Shaping an antibody Fv against an EthD domain-containing protein

An aspartate on a helix of the target, an EthD domain-containing protein from Actinomycetes, meets both chains of the antibody Fv examined here. Structures and outcomes alike are computed: each effect is judged from a predicted interface, with nothing measured in a laboratory.

Target sequence: MTILYGTPTDPAAFREYYMQTHVPLARKMTGLTGWNLQWTDGNPDWILVAELYAEDKAAMDAVLASPEGRAASADLDNFVTGGVVFLTGEEEQVALS

Starting Fv: VH: QVQLQESGPGLVKPSETLSLTCTVSGFPVTSAPQHWVRQAPGKGLEWLGVIHINGATNYNTPFTSRLTISVDTSKNQFSLKLSSVTAADTAVYYCARSQDMPLAHWGQGTLVTVSS VL: EIVLTQSPDFQSVTPKEKVTITCRASQSVYLFLHWYQQKPDQSPKLLIKHADELESGIPSRFSGSGSGTDFTLTINSLEAEDAATYYCQQRISKSLTFGQGTKLEIK

Computed backbone of the complex, before any changes:
Amino acid sequence: MTILYGTPTDPAAFREYYMQTHVPLARKMTGLTGWNLQWTDGNPDWILVAELYAEDKAAMDAVLASPEGRAASADLDNFVTGGVVFLTGEEEQVALS
Amino acid sequence: QVQLQESGPGLVKPSETLSLTCTVSGFPVTSAPQHWVRQAPGKGLEWLGVIHINGATNYNTPFTSRLTISVDTSKNQFSLKLSSVTAADTAVYYCARSQDMPLAHWGQGTLVTVSS
Amino acid sequence: EIVLTQSPDFQSVTPKEKVTITCRASQSVYLFLHWYQQKPDQSPKLLIKHADELESGIPSRFSGSGSGTDFTLTINSLEAEDAATYYCQQRISKSLTFGQGTKLEIK
């Protein structure tokens, strides 16, 4: 699952809250197989791209529907000011030689 | 307990600016996102915009050129200004406060009529 | 923009019946779908948050289900006080949108 965070009016405050408050809260979720963050390089529309991984769609749904997953989603009201978009879909790997 | 109450003139002339204030009680106005929602007579709910805890605003696309939402922390209030109003802006205007993303607390609403 | 389409627009129902209202999103809103009740001449009231989580103080006859694009509000054993208009609402993007509403009348 991909989460796109829109660029806020105060990027430093967003990043501070995300790393110091949101990440510890969201780390209580169990069942993820990976979680990556990409802080963009001054993009006017997007500040952060988060990638969450689970074994399959059912595992992801269970993680996010858990009490911990719902608490992480509820926390978005506290720091998201540029909007947020959730993307799900099938991931295809391209073989590299 | 959170309480929200709208106040302002109930009648506004076409082309003028509609101005409303929401007074927040029980919690600081800056402790949660504050929203404006309206409902034309006999119609559904229409979200106008939000002012976030840091003062940043997001407006519904049709209103971006006419709408201003602001906060006055000294009075524990937030406000709506909608410029260049027409009869289509006649509605009940609600202020609301989100909690955990949905709009958990609502004011009683105030009818604003746009008429000459 | 995410469009929420409710069904039906209007339903006349008998007390004690089970009532089902649906909300369909034009694109996935995952669990970020909420339900409100609005009685005549009153403000909307939050019933269900995050698809299926009952708000404090709401009677247990109300329940929500669904995820993604298809959501359901269920009233199990309808009471006369449940005559109202019901709205679904999403908040997954920069804008917040409501469904067009479903009006229930007791008859």

Numbering is sequential along each chain. The prefixes H: and L: mark the binder's heavy and light chains, and unprefixed residues, such as that aspartate, Asp77, are the target's. Each mutant is built on and compared with the template, the best design so far.

What happens when H:p.Asp100Tyr in CDR-H3 is paired with L:p.Asp52Arg in CDR-L2? The mutant underperforms severely in silico, and the starting template stays. In the template, H:Asp100 rests against Ala74 and L:Asp52 forms a salt bridge with Arg70. The mutant has no reliable predicted placement. Tyrosine may crowd the helix and arginine may repel Arg70, but their effects cannot be separated.

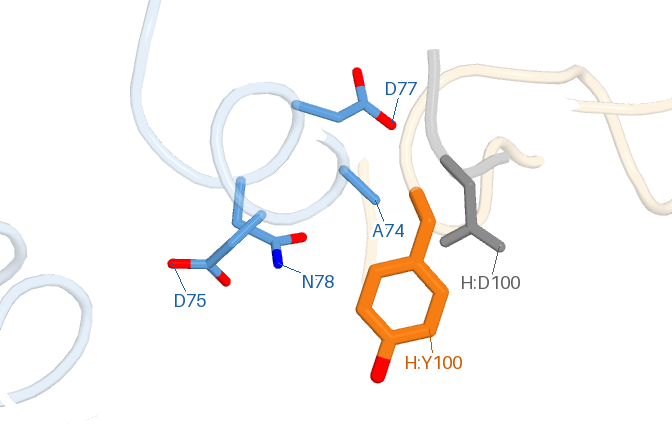
H:p.Asp100Tyr is shown near Ala74, Asp75, Asp77 and Asn78, with the old side chain gray, the new one orange and target residues blue. Each close-up shows one of several predicted models, with close polar atoms joined by dashes; the text follows the consensus of the predictions, so the two can differ.

How does L:p.Ile92Leu in CDR-L3 fare? It roughly matches the template in silico and is not kept. L:Ile92 only grazes Val84, Val85 and Phe86, whereas leucine settles against Phe86. The two isomers are similarly hydrophobic, and either seems acceptable beside this strand.

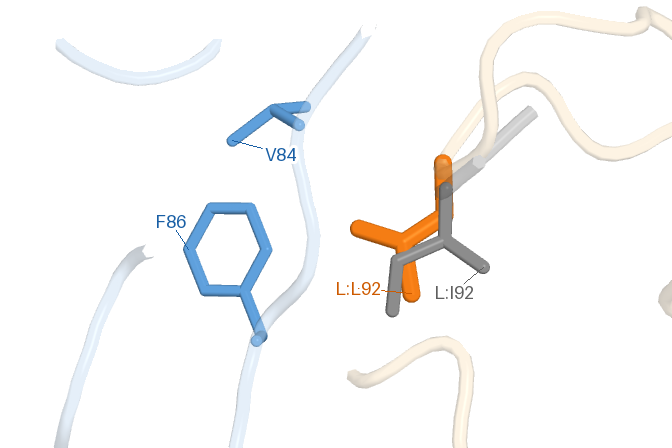
L:p.Ile92Leu appears beside Val84 and Phe86.

What comes of combining H:p.Ile53Arg in CDR-H2 with L:p.Tyr30Phe in CDR-L1? This mutant outperforms the template in silico, and both replacements carry forward. Where H:Ile53 simply lay against Asn78, arginine makes a hydrogen bond, a natural match for an amide. The ring at L:30, without its hydroxyl, shifts from Leu64 to the largely nonpolar patch of Met1, Phe86 and Thr88, while L:Phe32 loses contact with Leu76. Either replacement, or both, could account for the gain.

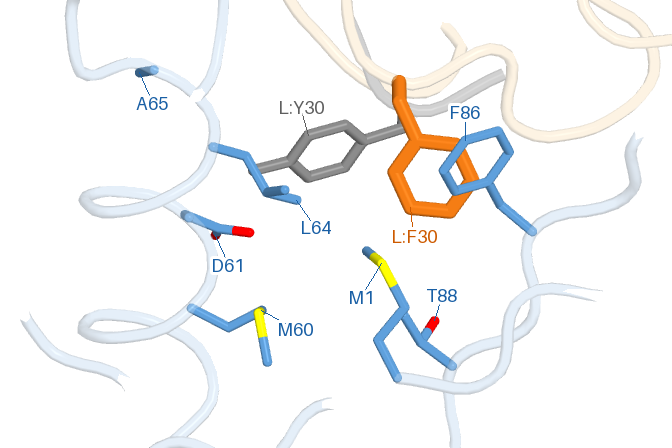
L:p.Tyr30Phe is drawn with target residues including Met1, Leu64, Phe86 and Thr88.

Where do H:p.His52Arg in CDR-H2 and H:p.Met101Gln in CDR-H3 leave the design? It underperforms by a wide margin in silico, so both are dropped. H:His52 ordinarily touches Thr81, while H:Met101 lies against Leu76 and Asp77 and hydrogen-bonds to Asp77 through its backbone. No dependable complex emerges for the mutant. Polar glutamine may suit Leu76 poorly, and arginine may be too long for the space beside Thr81.

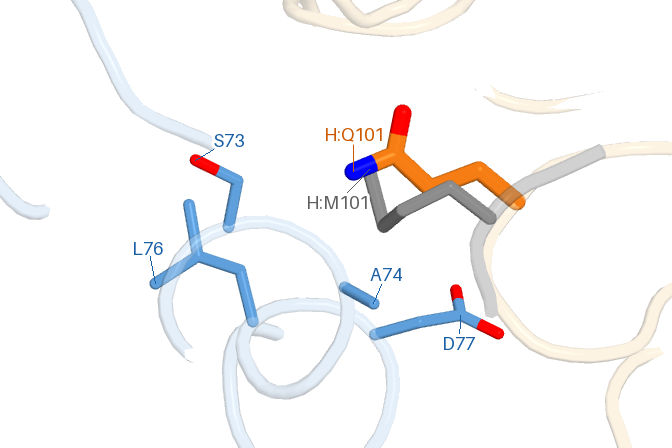
H:p.Met101Gln is shown with Ser73, Ala74, Leu76 and Asp77.

What is the effect of L:p.Leu96Ser in CDR-L3? The mutant outperforms in silico and becomes the template. Neither leucine nor serine touches the target consistently, but L:Phe32 regains Leu76 and L:His50 gains contact with Ala74. The benefit therefore seems indirect, perhaps because a smaller side chain lets the neighbouring loops settle against the helix.

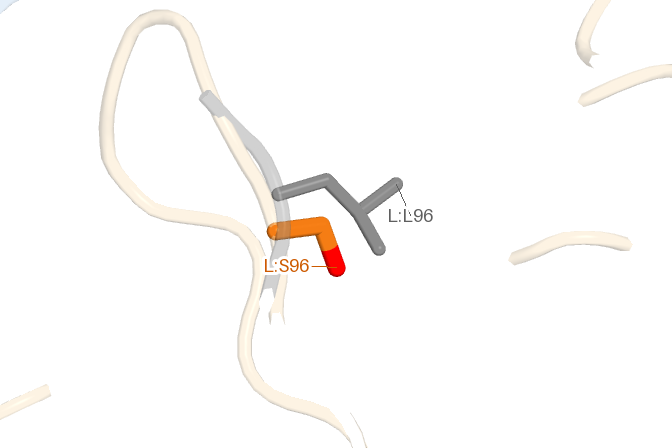
L:p.Leu96Ser is shown with no target residue close enough to draw.

Does L:p.Glu53Tyr in CDR-L2 change the ranking? It performs about level in silico, and glutamate stays. The salt bridge from L:Glu53 to Arg70 gives way to tyrosine packing against that arginine. Elsewhere, contacts with Asn78, Leu64 and Ser73 appear, while those with Thr88 and Ala65 disappear, along with the backbone hydrogen bond between L:His50 and Arg70. These gains and losses may cancel.

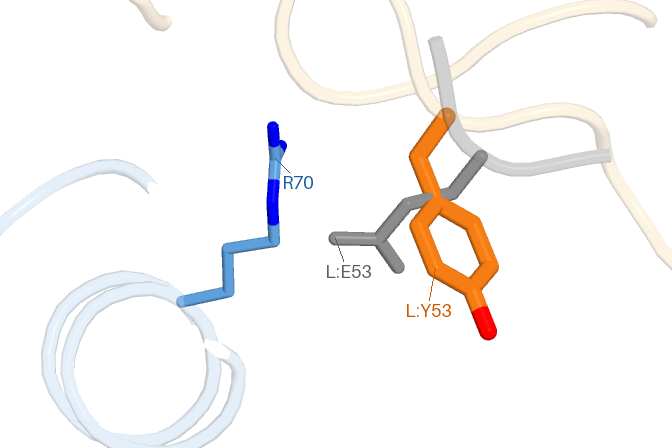
L:p.Glu53Tyr appears next to Arg70.

How does H:p.Arg53Tyr compare? The two designs are roughly tied in silico, so the template keeps arginine. In this template H:Arg53 hydrogen-bonds to the backbone of Asn78. Tyrosine merely brushes Asn78 and Thr81, and L:His50 loses Ala74. The tie suggests that the arginine's hydrogen bond is dispensable here.

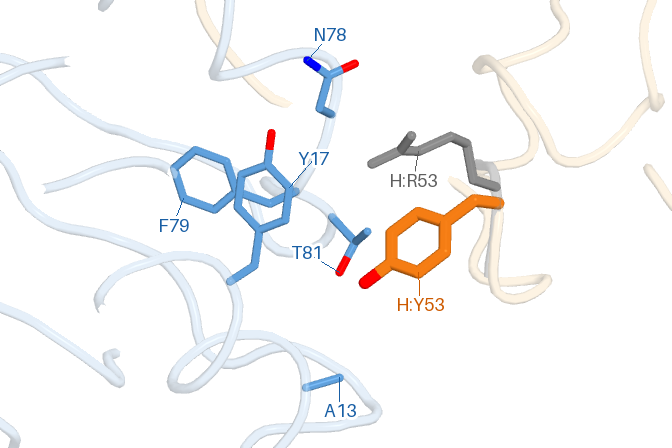
H:p.Arg53Tyr is drawn among Ala13, Tyr17, Asn78, Phe79 and Thr81.

What follows from H:p.Asp100Gly in CDR-H3 together with L:p.Lys94Ser in CDR-L3? The pair outperforms in silico, and both enter the template. H:Asp100 rested on Ala74, whereas glycine makes a backbone hydrogen bond to Asp77. L:Lys94 lay against Gly82 and Gly83, whereas serine hydrogen-bonds to the Gly83 backbone, and its neighbour L:Ser93 gains a bond to the Val84 backbone. Smaller residues plausibly allow a closer approach, and removing a negative charge near Asp77 may help, though neither replacement is tested alone.

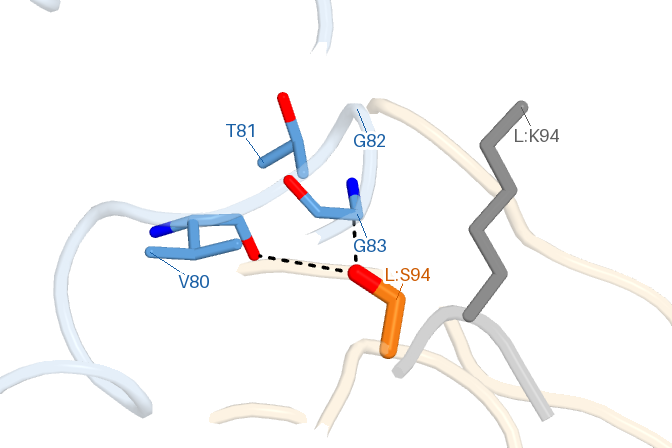
L:p.Lys94Ser is shown beside Val80, Thr81, Gly82 and Gly83.

How do L:p.Asp52Pro and L:p.Ser94Arg behave together? They underperform in silico and are set aside. Proline gives up the salt bridge from L:Asp52 to Arg70, and the L:His50 backbone bond to Arg70 also goes, as do contacts with Ala65 and Thr88. Arginine at L:94 touches Gly82 and bonds to its backbone instead of that of Gly83, while L:Ile92 gains packing and a backbone hydrogen bond with Val84. The new CDR-L3 contacts apparently fail to offset the losses.

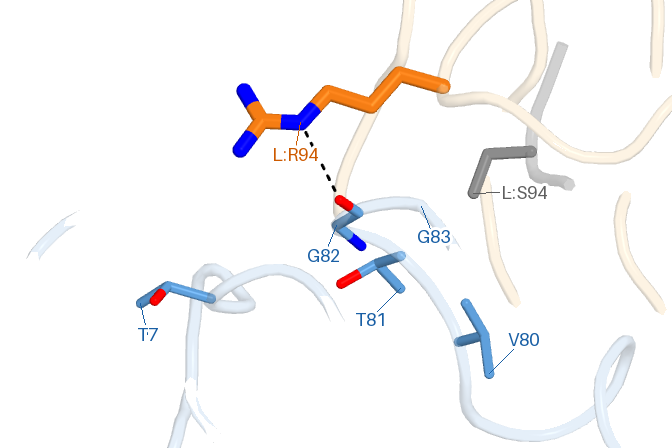
L:p.Ser94Arg appears with Thr7 and the loop from Val80 to Gly83.

What does H:p.Pro33His in CDR-H1 do alongside H:p.Arg53Tyr? The mutant greatly underperforms in silico, leaving the template unchanged. H:Pro33 normally sits against Asp77 and H:Arg53 bonds to Asn78, but the mutant's contacts are too uncertain to read. Because the tyrosine alone made little difference in an earlier template, suspicion falls on histidine, which may be too bulky beside Asp77.

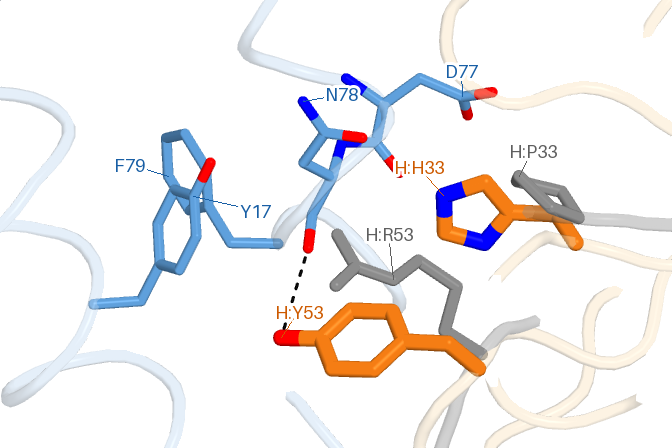
H:p.Pro33His and H:p.Arg53Tyr are drawn with Tyr17, Asp77, Asn78 and Phe79.

What about H:p.Asn58Gln in CDR-H2 with H:p.Ser98His in CDR-H3? This combination underperforms heavily in silico and is discarded. The template has hydrogen bonds from H:Asn58 to the Thr81 backbone and from H:Ser98 to Asp77, while the mutant cannot be placed with confidence. Both new side chains can form hydrogen bonds, but their extra size may spoil the geometry.

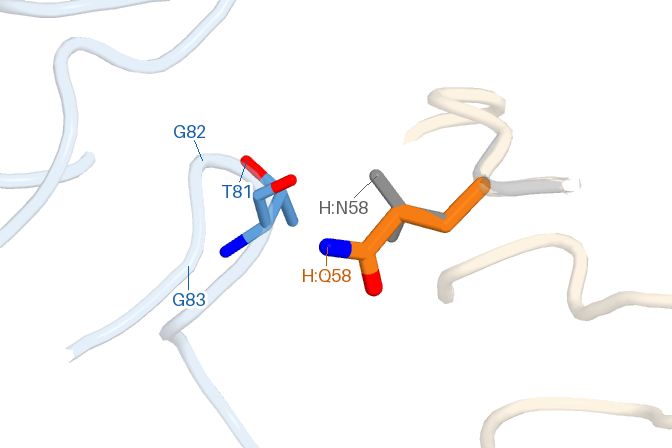
H:p.Asn58Gln is laid onto the template's pose beside Thr81, Gly82 and Gly83.

How does the design respond to H:p.Pro33Arg plus H:p.Ser98Met? It underperforms sharply in silico, and neither is retained. Both original residues contact Asp77, and no trustworthy arrangement is predicted once they are replaced. Arginine could in principle pair with aspartate, but L:Arg91 already does so in the template. Two long side chains may overfill the space, and methionine lacks serine's hydroxyl.

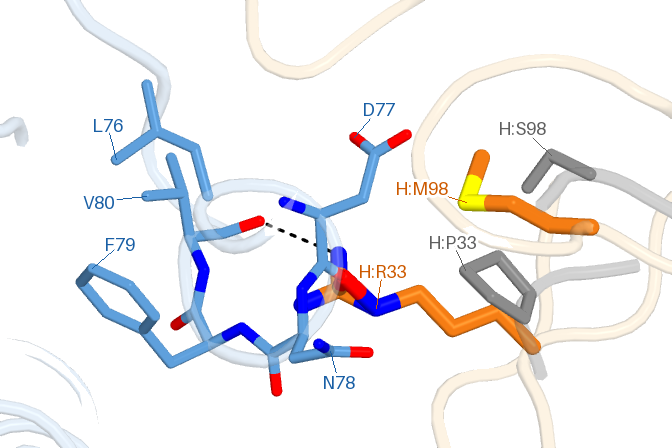
H:p.Pro33Arg and H:p.Ser98Met are shown with the stretch from Leu76 to Val80.

What difference does L:p.Phe30Leu make? Very little in silico, so phenylalanine remains. L:Phe30 now spans Met1, Leu64, Phe86 and Thr88, while leucine reaches only Phe86. A smaller hydrophobic residue seems sufficient, which shows that broader contact need not mean a higher ranking.

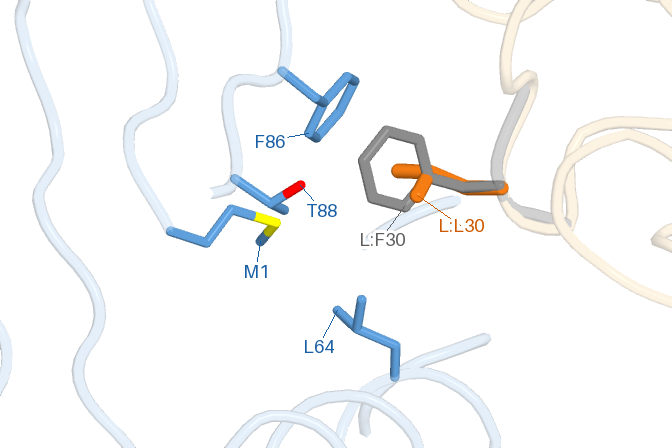
L:p.Phe30Leu appears with Met1, Leu64, Phe86 and Thr88.

Where does a mutant carrying L:p.Phe30Tyr and L:p.Ser96Ala rank? It is about even with the template in silico and is not adopted. Tyrosine keeps Met1, Phe86 and Thr88 but loses Leu64, and alanine, like serine, makes no lasting target contact. Unless opposing effects cancel, a hydroxyl matters little at either position, so the earlier gain involving L:Phe30 should not be credited to hydroxyl removal alone.

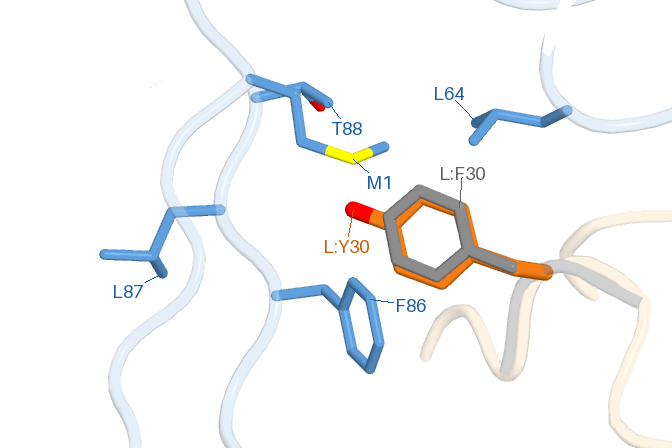
L:p.Phe30Tyr is drawn near Met1, Leu64, Phe86, Leu87 and Thr88.

What does H:p.Asn54Arg in CDR-H2 bring? The mutant underperforms in silico, and asparagine stays. H:Asn54 only skims Thr9 and Thr81 in this template. Arginine reaches Ala13, but L:Phe30 loses Met1 and L:Ser93 loses its bond to the Val84 backbone. A long side chain at this edge may tilt the Fv at the light chain's expense.

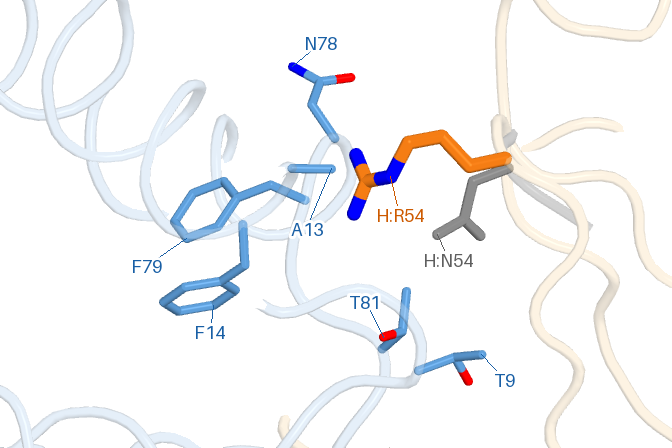
H:p.Asn54Arg is shown with target residues including Thr9, Ala13 and Thr81.

How does H:p.Ser98Asp fare in company with L:p.Ser94Ile? In silico the pair underperforms drastically, so both serines remain. They hydrogen-bond to Asp77 and the Gly83 backbone respectively, and the mutant has no convincing predicted complex. Aspartate at H:98 would probably repel Asp77, while isoleucine offers no side-chain hydrogen bond. Either could contribute.

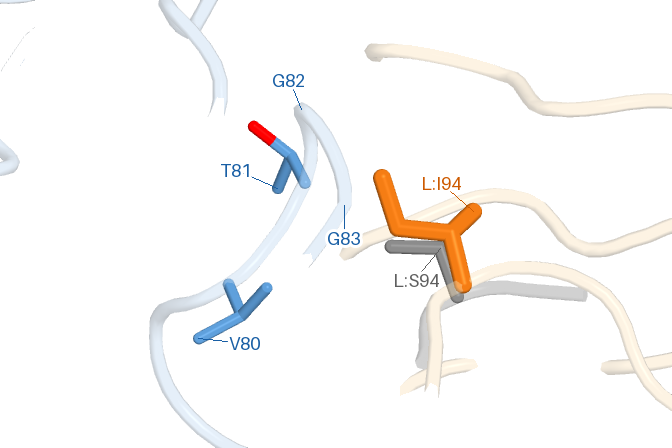
L:p.Ser94Ile is laid onto the template's pose next to Val80, Thr81, Gly82 and Gly83.

What results from H:p.Arg53Asn with L:p.Leu31Trp in CDR-L1? The mutant underperforms by a large margin in silico and is not carried forward. Asparagine hardly reaches Asn78, to which arginine was bonded. Tryptophan trades the contact of L:Leu31 with Ala65 for Leu64 and Ser73, and L:Phe32 loses Leu76. Since tyrosine at H:53 gave up the Asn78 bond at little cost, the bulky tryptophan is the likelier cause, though it is not isolated.

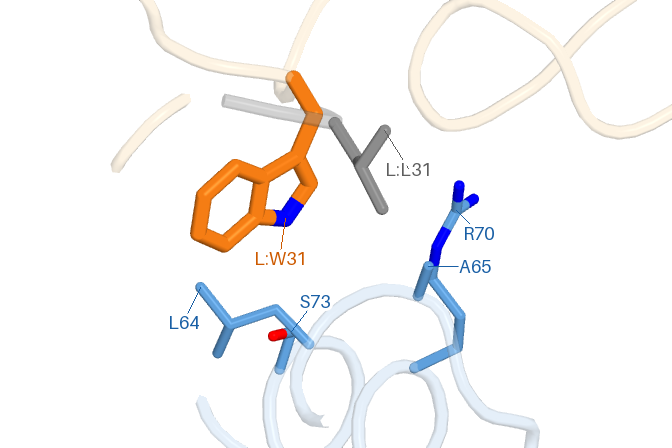
L:p.Leu31Trp appears among Leu64, Ala65, Arg70 and Ser73.

What happens with H:p.Asn58Thr and L:p.Ile92Trp? They underperform severely in silico, and the template stands. H:Asn58 bonds to the Thr81 backbone and L:Ile92 lies against Phe86, but the mutant's position on the target is unresolved. Threonine may be too short for that bond, and tryptophan too large for a place that accepts isoleucine or leucine.

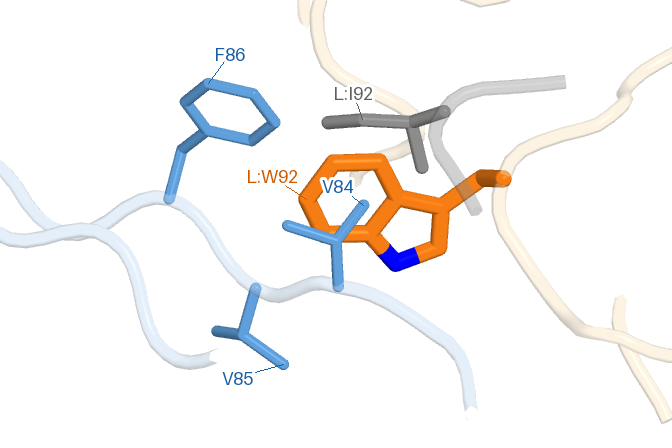
L:p.Ile92Trp is drawn beside Val84, Val85 and Phe86.

The best design overall carries H:p.Ile53Arg, H:p.Asp100Gly, L:p.Tyr30Phe, L:p.Lys94Ser and L:p.Leu96Ser. It far outperforms the starting Fv in silico, and its interface is predicted with confidence.

Its sequence: VH: QVQLQESGPGLVKPSETLSLTCTVSGFPVTSAPQHWVRQAPGKGLEWLGVIHRNGATNYNTPFTSRLTISVDTSKNQFSLKLSSVTAADTAVYYCARSQGMPLAHWGQGTLVTVSS VL: EIVLTQSPDFQSVTPKEKVTITCRASQSVFLFLHWYQQKPDQSPKLLIKHADELESGIPSRFSGSGSGTDFTLTINSLEAEDAATYYCQQRISSSSTFGQGTKLEIK

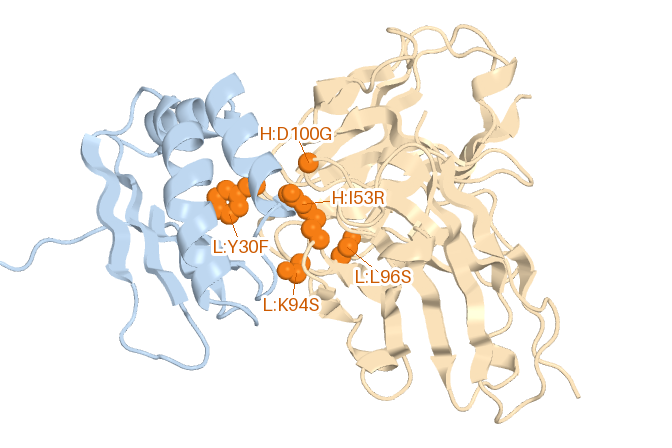
The whole final complex is shown with the target pale blue, the binder pale orange and side chains that differ from the start as orange spheres.

The predictions favor a binder that surrounds Asp77 closely: compact H:Pro33 against it, hydrogen bonds from H:Ser98 and the backbones of H:Gly100 and H:Met101, and a salt bridge from L:Arg91. From Thr81 to Val84, they favor modest polar side chains that bond to the target's backbone, namely H:Asn58, L:Ser93 and L:Ser94, with H:His52 and H:Ala56 against Thr81. Hydrophobic H:Met101, L:Phe30, L:Leu31, L:Phe32 and L:Ile92 cover Leu64, Ala65, Leu76 and Phe86, while acidic L:Asp52 and L:Glu53 meet Arg70. A small residue is preferred at L:96, and there is latitude at H:53, L:30 and L:53.

The predictions disfavor arginine at H:54. With less certainty, because the evidence comes from paired replacements, they also disfavor bulk or negative charge beside Asp77, loss of the acid at L:52, a change of length at H:58, and tryptophan at L:31 or L:92.